# Redesigning a nanobody against an Aspergillus CENP-V/GFA protein

The target was a CENP-V/GFA domain-containing protein from Aspergillus, possibly just one domain of it: MSDEKSYTASCHCGNVKLSFSKSPPIEEGDVVSCNCSICHINGYMLTFVPTSKVTFEMDKDAVSGYRFASRNYPHYFCRTCGTSMYAQADLPGKEDQPTGINVRAIQGIDIKSLKVREYDGKNLL

The starting nanobody, numbered sequentially along its chain: EVQLVESGGGLVQAGGFLRLSCELRGSSEFYLQMAWFRQAPGKEREFVAGMFLGPYYAEFVKGRFTISRDNAKSTVYLQMSSLKPEDTAIYFCARANRVVNLRNSDEWEYWGRGTQVTVSS

A model of the two together, with the target as the first chain:
Amino acid sequence: MSDEKSYTASCHCGNVKLSFSKSPPIEEGDVVSCNCSICHINGYMLTFVPTSKVTFEMDKDAVSGYRFASRNYPHYFCRTCGTSMYAQADLPGKEDQPTGINVRAIQGIDIKSLKVREYDGKNLL
Amino acid sequence: EVQLVESGGGLVQAGGFLRLSCELRGSSEFYLQMAWFRQAPGKEREFVAGMFLGPYYAEFVKGRFTISRDNAKSTVYLQMSSLKPEDTAIYFCARANRVVNLRNSDEWEYWGRGTQVTVSS
Repeated sequence: MSDEKSYTASCHCGNVKLSFSKSPPIEEGDVVSCNCSICHINGYMLTFVPTSKVTFEMDKDAVSGYRFASRNYPHYFCRTCGTSMYAQADLPGKEDQPTGINVRAIQGIDIKSLKVREYDGKNLL
Repeated sequence: EVQLVESGGGLVQAGGFLRLSCELRGSSEFYLQMAWFRQAPGKEREFVAGMFLGPYYAEFVKGRFTISRDNAKSTVYLQMSSLKPEDTAIYFCARANRVVNLRNSDEWEYWGRGTQVTVSS
């Protein structure tokens, strides 16, 4: 296994915060640029971790979820400032699916240095 | 040591069904993507079905097969129905901890040894 690194992400206003660890570190792998419409419009660059490894610091109503296409993987944004933060399954029996985290919201990460993998989510999601 | 162990293959008549299983042994790691590939004699290994944020299927098997997983048992399933002689192949499971192109066999990190499926006419 590669080294593990911890990360924190926050929306612009600070109402939505999350933390997680990832191995290998985000910087040593690919981040995903999905061509699906929501990811394209919002400029998502995603990394994926087990949902159980993500810790949220927010009020329960601090985010709003947007469901699209199959409705299986809503994309959540801060209700106050609109920052696109993460995507997470919310259907029964889907709790062991990954959480996709918008790396643009991660504090201290050098977005321009990340290796970006284009993913055909339009035809695969 | 990480091992993927397929089971459930066998001989079945056309129109029949089989349920393949792929158990992960030797690790409790979370695996982001999972897939089934198959290889018929003299052909290249080809994508059958994958699991990433939901199920995905090759065009030739859409509607006849269902991929699913049971994380408590570290197992991925391929439920096969309406089997045709063309489905005769060795079926392999694969897993990855990073995002890979589901259809590109060269990108997958871990492979099983395969289970034979034979469909008689």

All structures and binding effects here were computed rather than measured, and they may be mistaken.

## Y56I and V99D

The first design combined Y56I in CDR2 with V99D in CDR3 and was predicted to impair binding. The binder's Y56 had rested against target L124 and L125, and its V99 against target V32, F48 and Y119. The variant could not be placed reliably. A charge in that hydrophobic patch is a plausible culprit, though the swaps were not separated. The starting nanobody remained the incumbent.

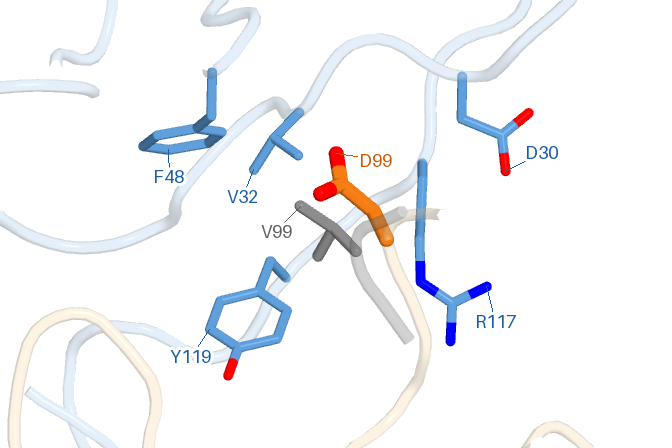
V99D, overlaid on the earlier pose near target V32, F48 and Y119, with the old side chain gray, the new one orange and target residues blue. Here and below, any dashes link polar atoms that lie close in one sampled model; a bond that most other predictions lack is treated as absent in the text.

## N101L

N101L, in CDR3, was expected to reduce affinity and was dropped. The asparagine had only grazed target R117, and the leucine design had no dependable pose. So faint a contact explains little, although a polar residue may suit the neighborhood of an arginine better.

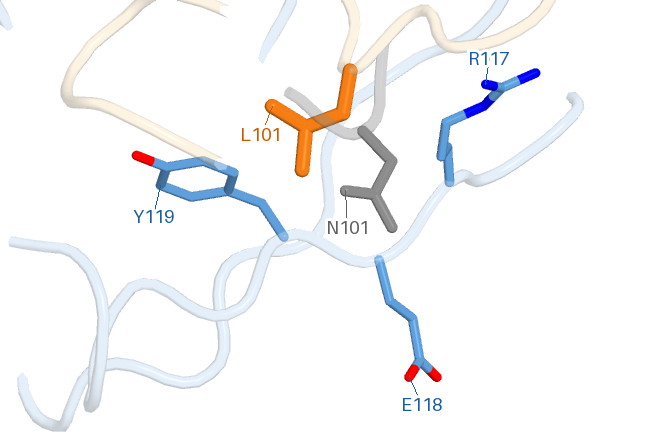
N101L near target R117, E118 and Y119.

## F30Y, Y31F, P55D and N101D

Together, F30Y and Y31F in CDR1, P55D in CDR2 and N101D in CDR3 were predicted to improve binding, giving a new incumbent. The binder repositioned, with its Y30 keeping phenylalanine's contacts with target P50 and P98 and adding Q97. Binder F31 brushed target E95 and P98, where tyrosine had made no lasting contact. Binder position 55 still had no steady partner, and D101, like the asparagine, only skimmed target R117. No single swap could take the credit here.

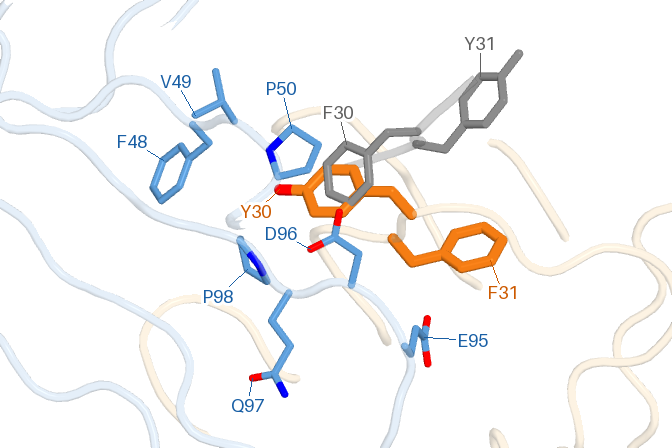
F30Y and Y31F beside target P50, E95, Q97 and P98.

## E29L and V99L

Pairing E29L in CDR1 with V99L was expected to reduce affinity sharply, and neither was kept. The binder's E29 had lightly touched target E95, while V99 sat against target V32 and F48. No reliable complex emerged. Leucine may be too long for valine's niche, but the lost glutamate could also have mattered.

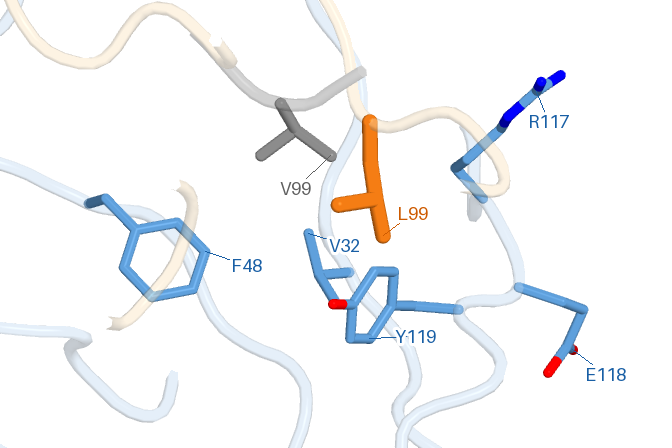
V99L among target V32, F48 and Y119.

## Y57F

Y57F, in CDR2, was predicted to leave binding essentially unchanged, so the incumbent stayed. The tyrosine's backbone had hydrogen-bonded to the backbone of target L124, whereas phenylalanine made no persistent contact. Apparently neither that bond nor the hydroxyl contributed much.

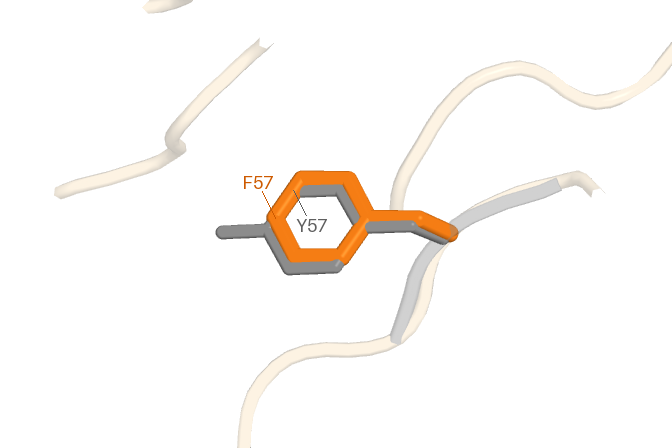
Y57F, with the old binder overlaid on the new pose and no target residue near enough to draw.

## G54L and Y56H

The CDR2 swaps G54L and Y56H were expected to enhance affinity, and this design became the incumbent. Where glycine had just brushed target Y73, leucine lay against target N72 and L125. Histidine kept tyrosine's contact with target L124 but gave up Y119 and G121.

The binder also settled differently: its M51 reached target Q97, while its L53 met target P98 and formed a backbone hydrogen bond to Q97. The added leucine plausibly filled empty space and helped seat the loop, though histidine may have contributed.

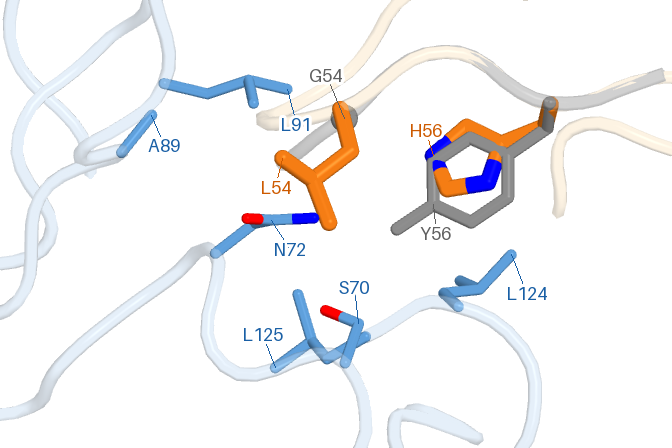
G54L and Y56H near target N72, L124 and L125, with the old binder overlaid on the new pose.

## Y30I

A large loss of affinity was predicted for Y30I, which was discarded. The binder's tyrosine had leaned on target P50, and with isoleucine no trustworthy pose was found. Aromatic rings stack well against proline, which a short, branched side chain probably could not imitate.

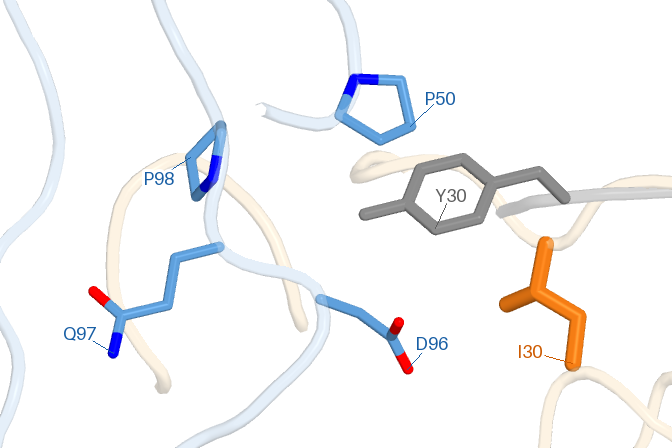
Y30I near target P50, D96, Q97 and P98.

## Y30F

Reverting to phenylalanine with Y30F was also predicted to impair binding severely, and tyrosine stayed. The new ring touched more of the target, adding V49, Q97 and P98 to P50, and binder H56 gained a hydrogen bond to target Y119. But the binder moved, its M51 lost target Q97, and its L53 lost both P98 and the backbone bond to Q97. Since only a hydroxyl had been removed, that group seemed to favor the incumbent's seating.

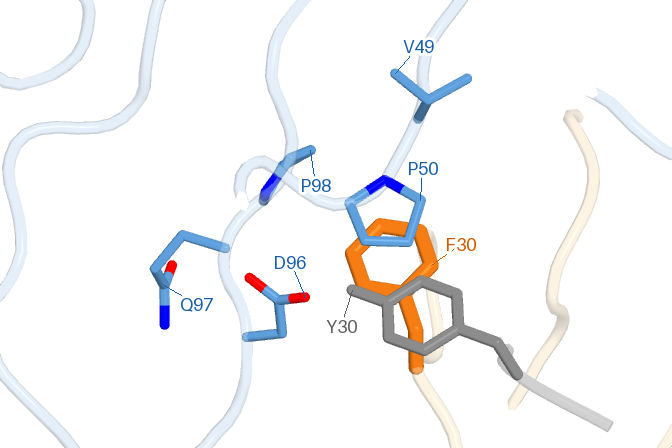
Y30F beside target V49, P50, Q97 and P98.

## Y30F, D55P, N104D and W108Y

This design joined the reversions Y30F and D55P to N104D and W108Y in CDR3. It was expected to reduce affinity greatly and was set aside. Binder F30 spread over target F48, V49, P50 and P98. Binder D55 had by now formed a salt bridge with target K94, which proline could not replace. Neither CDR3 position had a stable contact before or after. The binder shifted and again lost its L53 backbone bond to target Q97, so Y30F alone might account for the outcome.

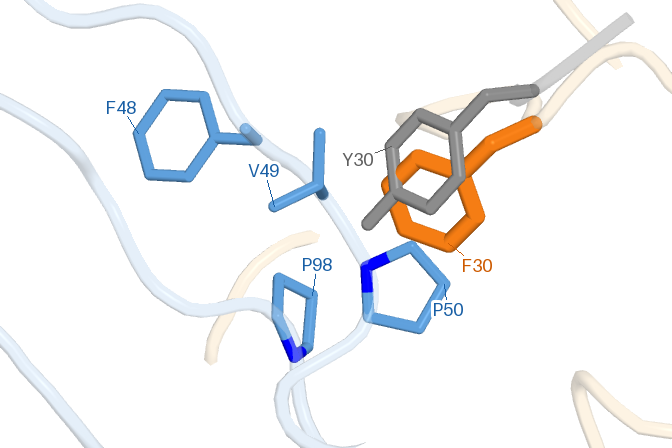
Y30F near target F48, V49, P50 and P98, with the old binder overlaid on the new pose.

## D101F and L102I

With D101F and L102I in CDR3, binding was predicted to be badly impaired, and the incumbent stood. The binder's D101 had been at the fringe of target R117, and its L102 at the fringe of target Y119 and L124. The variant's placement was too uncertain to interpret. Those light contacts hardly explain the loss, though a hydrophobic residue at 101 had also fared poorly in N101L.

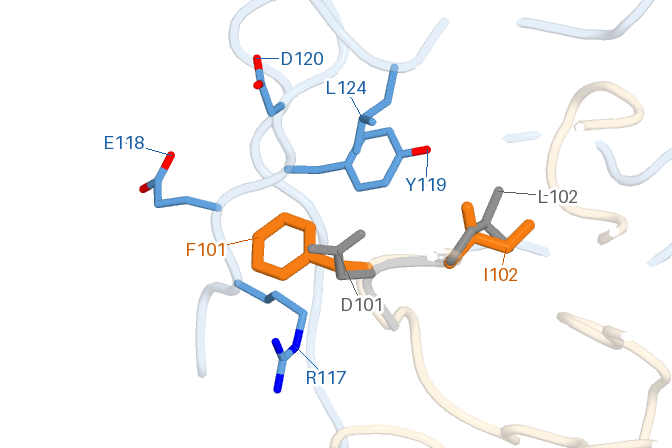
D101F and L102I near target R117, Y119 and L124.

## L53Q

The single CDR2 swap L53Q was expected to reduce affinity steeply and was not retained. Leucine had nestled among target F48, Y73, P98 and L125, with its backbone bonded to Q97. Glutamine kept only F48 and Y73. As the binder moved, its L54 left target N72 and its D55 lost the salt bridge to K94. A polar amide was probably a poor fit for this largely hydrophobic site.

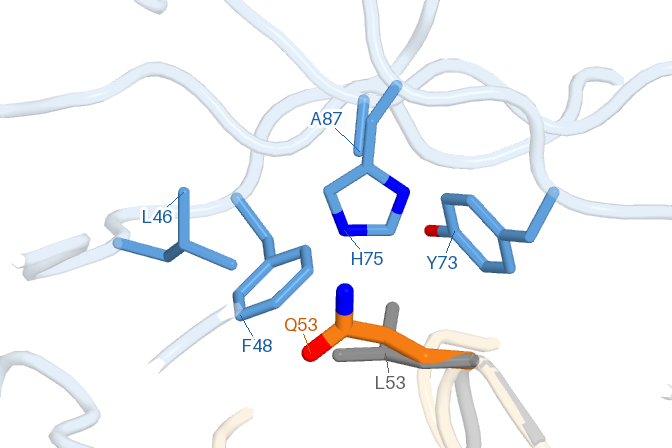
L53Q near target F48 and Y73, with the old binder overlaid on the new pose.

## Q33M

Q33M, in CDR1, was predicted to improve binding and was carried forward. Glutamine had no consistent target contact, and methionine only grazed target Y119, while binder M51 lost its contact with target Q97. These changes do not explain the gain well. Methionine may have fitted better within the nanobody itself.

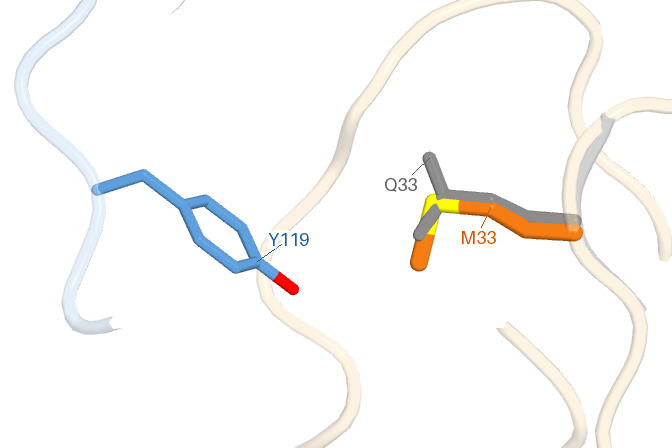
Q33M near target Y119.

## L54S

Affinity was expected to fall a long way with L54S, so leucine stayed. Serine traded the contacts with target N72 and L125 for a hydrogen bond to the backbone of target L124. Binder V99 gained a backbone bond to target R117, but the binder lost its L53 bond to Q97, its D55 bridge to K94 and its V100 bond to Y119. Leucine's bulk seemed to support interactions well beyond its own.

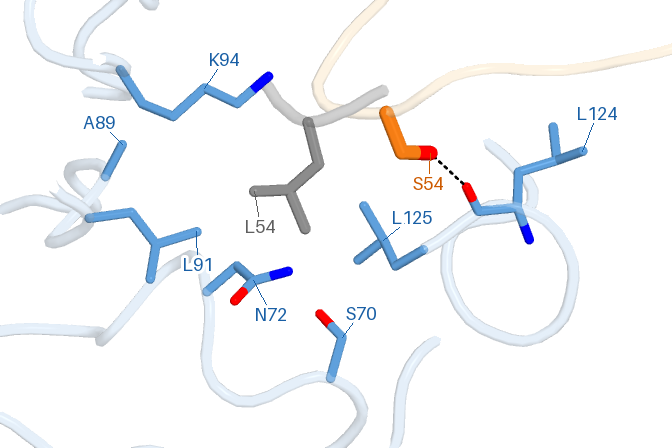
L54S among target N72, K94, L124 and L125.

## Y30F, L54G, D55P and E109D

The reversions Y30F, L54G and D55P, plus E109D in CDR3, were predicted to impair binding heavily. None was kept. Binder F30 touched target P50, Q97 and P98, but G54 and P55 merely brushed target Y73 and L124, respectively. Gone were leucine's contacts with target N72 and L125 and the salt bridge to K94. Binder position 109 had no regular partner either way. The binder moved and its L53 lost target Q97 and P98, though the blame could not be divided.

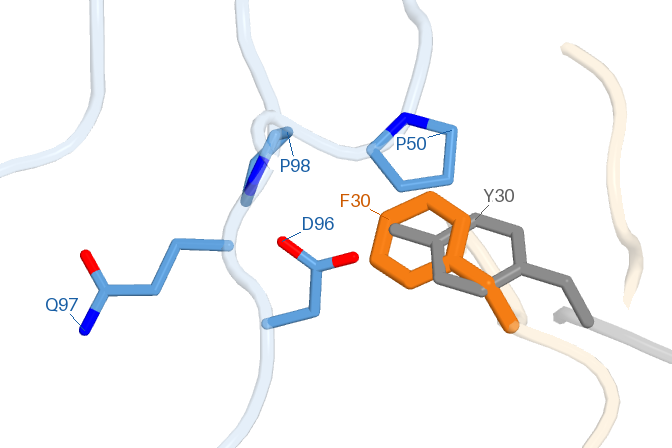
Y30F beside target P50, Q97 and P98.

## D55T

On its own, D55T was expected to reduce affinity substantially, leaving the incumbent in place. Neutral threonine gave up the salt bridge with target K94 and only skimmed target N123. Binder L53 and L54 picked up target Y119 in a new pose, while L53 lost Q97 and P98 and L54 lost N72. This suggested that aspartate's charge helped hold CDR2 in position.

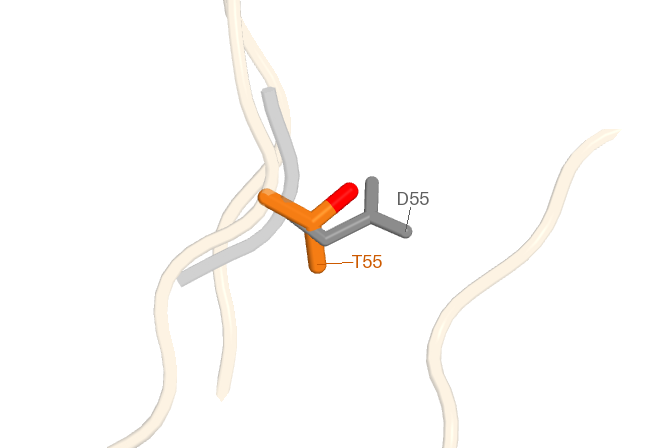
D55T, with the old binder overlaid on the new pose and no target residue close enough to show.

## M34H

M34H, in CDR1, was predicted to enhance affinity and produced the next incumbent. Neither methionine nor histidine touched the target steadily, although binder M51 regained target Q97. Any benefit was presumably indirect, perhaps through the way the loops were supported.

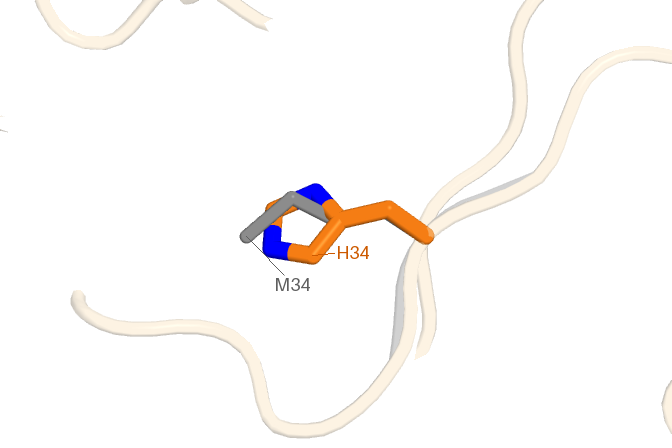
M34H, with no target residue within drawing range.

## Y30R, L53S, R98I and V99A

Combining Y30R and L53S with the CDR3 swaps R98I and V99A was predicted to impair binding drastically, and all were dropped. In the incumbent, binder Y30 lay on target P50 and now also hydrogen-bonded to the backbone of target D96. Binder L53 contacted target F48, Y73, P98, L124 and L125, and binder V99 contacted target V32, F48 and Y119.

The variant had no credible pose. Removing binder R98 might have eased repulsion from target R117, but any benefit was probably swamped by the loss of so much hydrophobic contact.

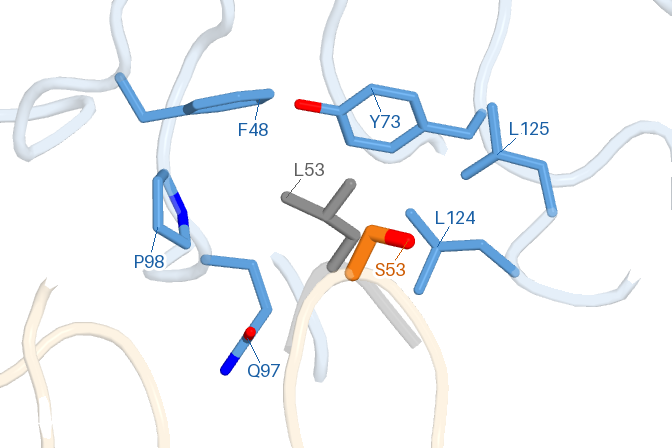
L53S, overlaid on the earlier pose among target F48, Y73, P98 and L125.

## Y30F and L54G

Restoring the starting residues with Y30F and L54G was expected to reduce affinity by a wide margin, and the incumbent held. Binder F30 contacted target P50 and P98 but had no hydroxyl for the D96 backbone. Binder G54 surrendered target N72 and L125 for a faint touch on Y73. The binder shifted, once more losing the hold of its M51 and L53 on target Q97. This fitted the earlier single swaps at both positions.

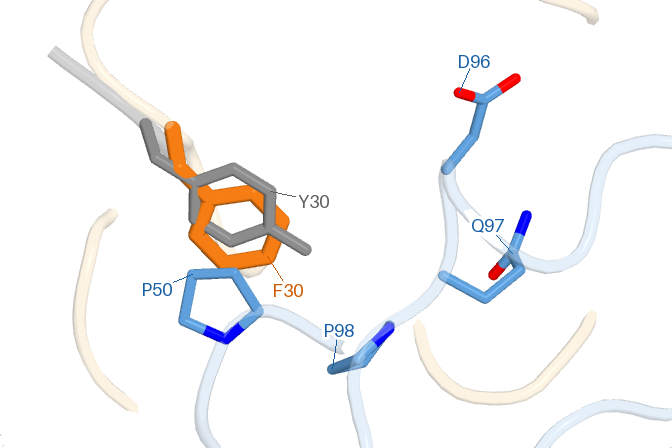
Y30F near target P50, D96 and P98.

## The final design

The best design overall carried F30Y, Y31F, Q33M, M34H, G54L, P55D, Y56H and N101D. It had a confidently modelled interface and was predicted to bind far better than the starting nanobody.

Its sequence: EVQLVESGGGLVQAGGFLRLSCELRGSSEYFLMHAWFRQAPGKEREFVAGMFLLDHYAEFVKGRFTISRDNAKSTVYLQMSSLKPEDTAIYFCARANRVVDLRNSDEWEYWGRGTQVTVSS

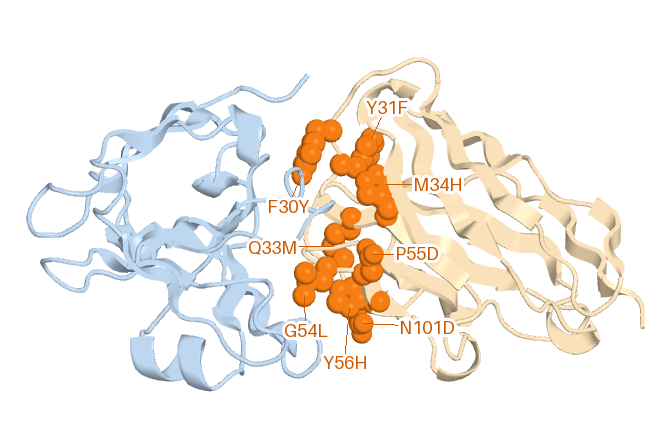
The final complex, with the target pale blue, the binder pale orange and the side chains changed from the start as orange spheres.

## What this target wants

The predictions favored hydrophobic side chains around target F48, supplied by binder L32, F52, L53 and V99. Leucine suited binder position 53, where it also reached target Y73, P98, L124 and L125. Valine appeared to suit position 99, although its replacements were only tried alongside other swaps.

Around that center, the predictions favored tyrosine at binder 30, with its ring on target P50 and its hydroxyl toward the D96 backbone. They also favored leucine at 54 against target N72 and L125, and aspartate at 55 opposite target K94. Binder R69 and N71 bonded to target D96, and binder E107 paired with target R117, but these were never varied. Binder M33 and H34 were preferred for reasons the contacts left unclear.

The swaps to avoid, by these predictions, were those that removed the ring or hydroxyl at binder 30, made 53 polar, shrank 54, neutralized 55 or made 101 hydrophobic. New contacts elsewhere did not compensate when a swap broke the backbone bond between binder L53 and target Q97.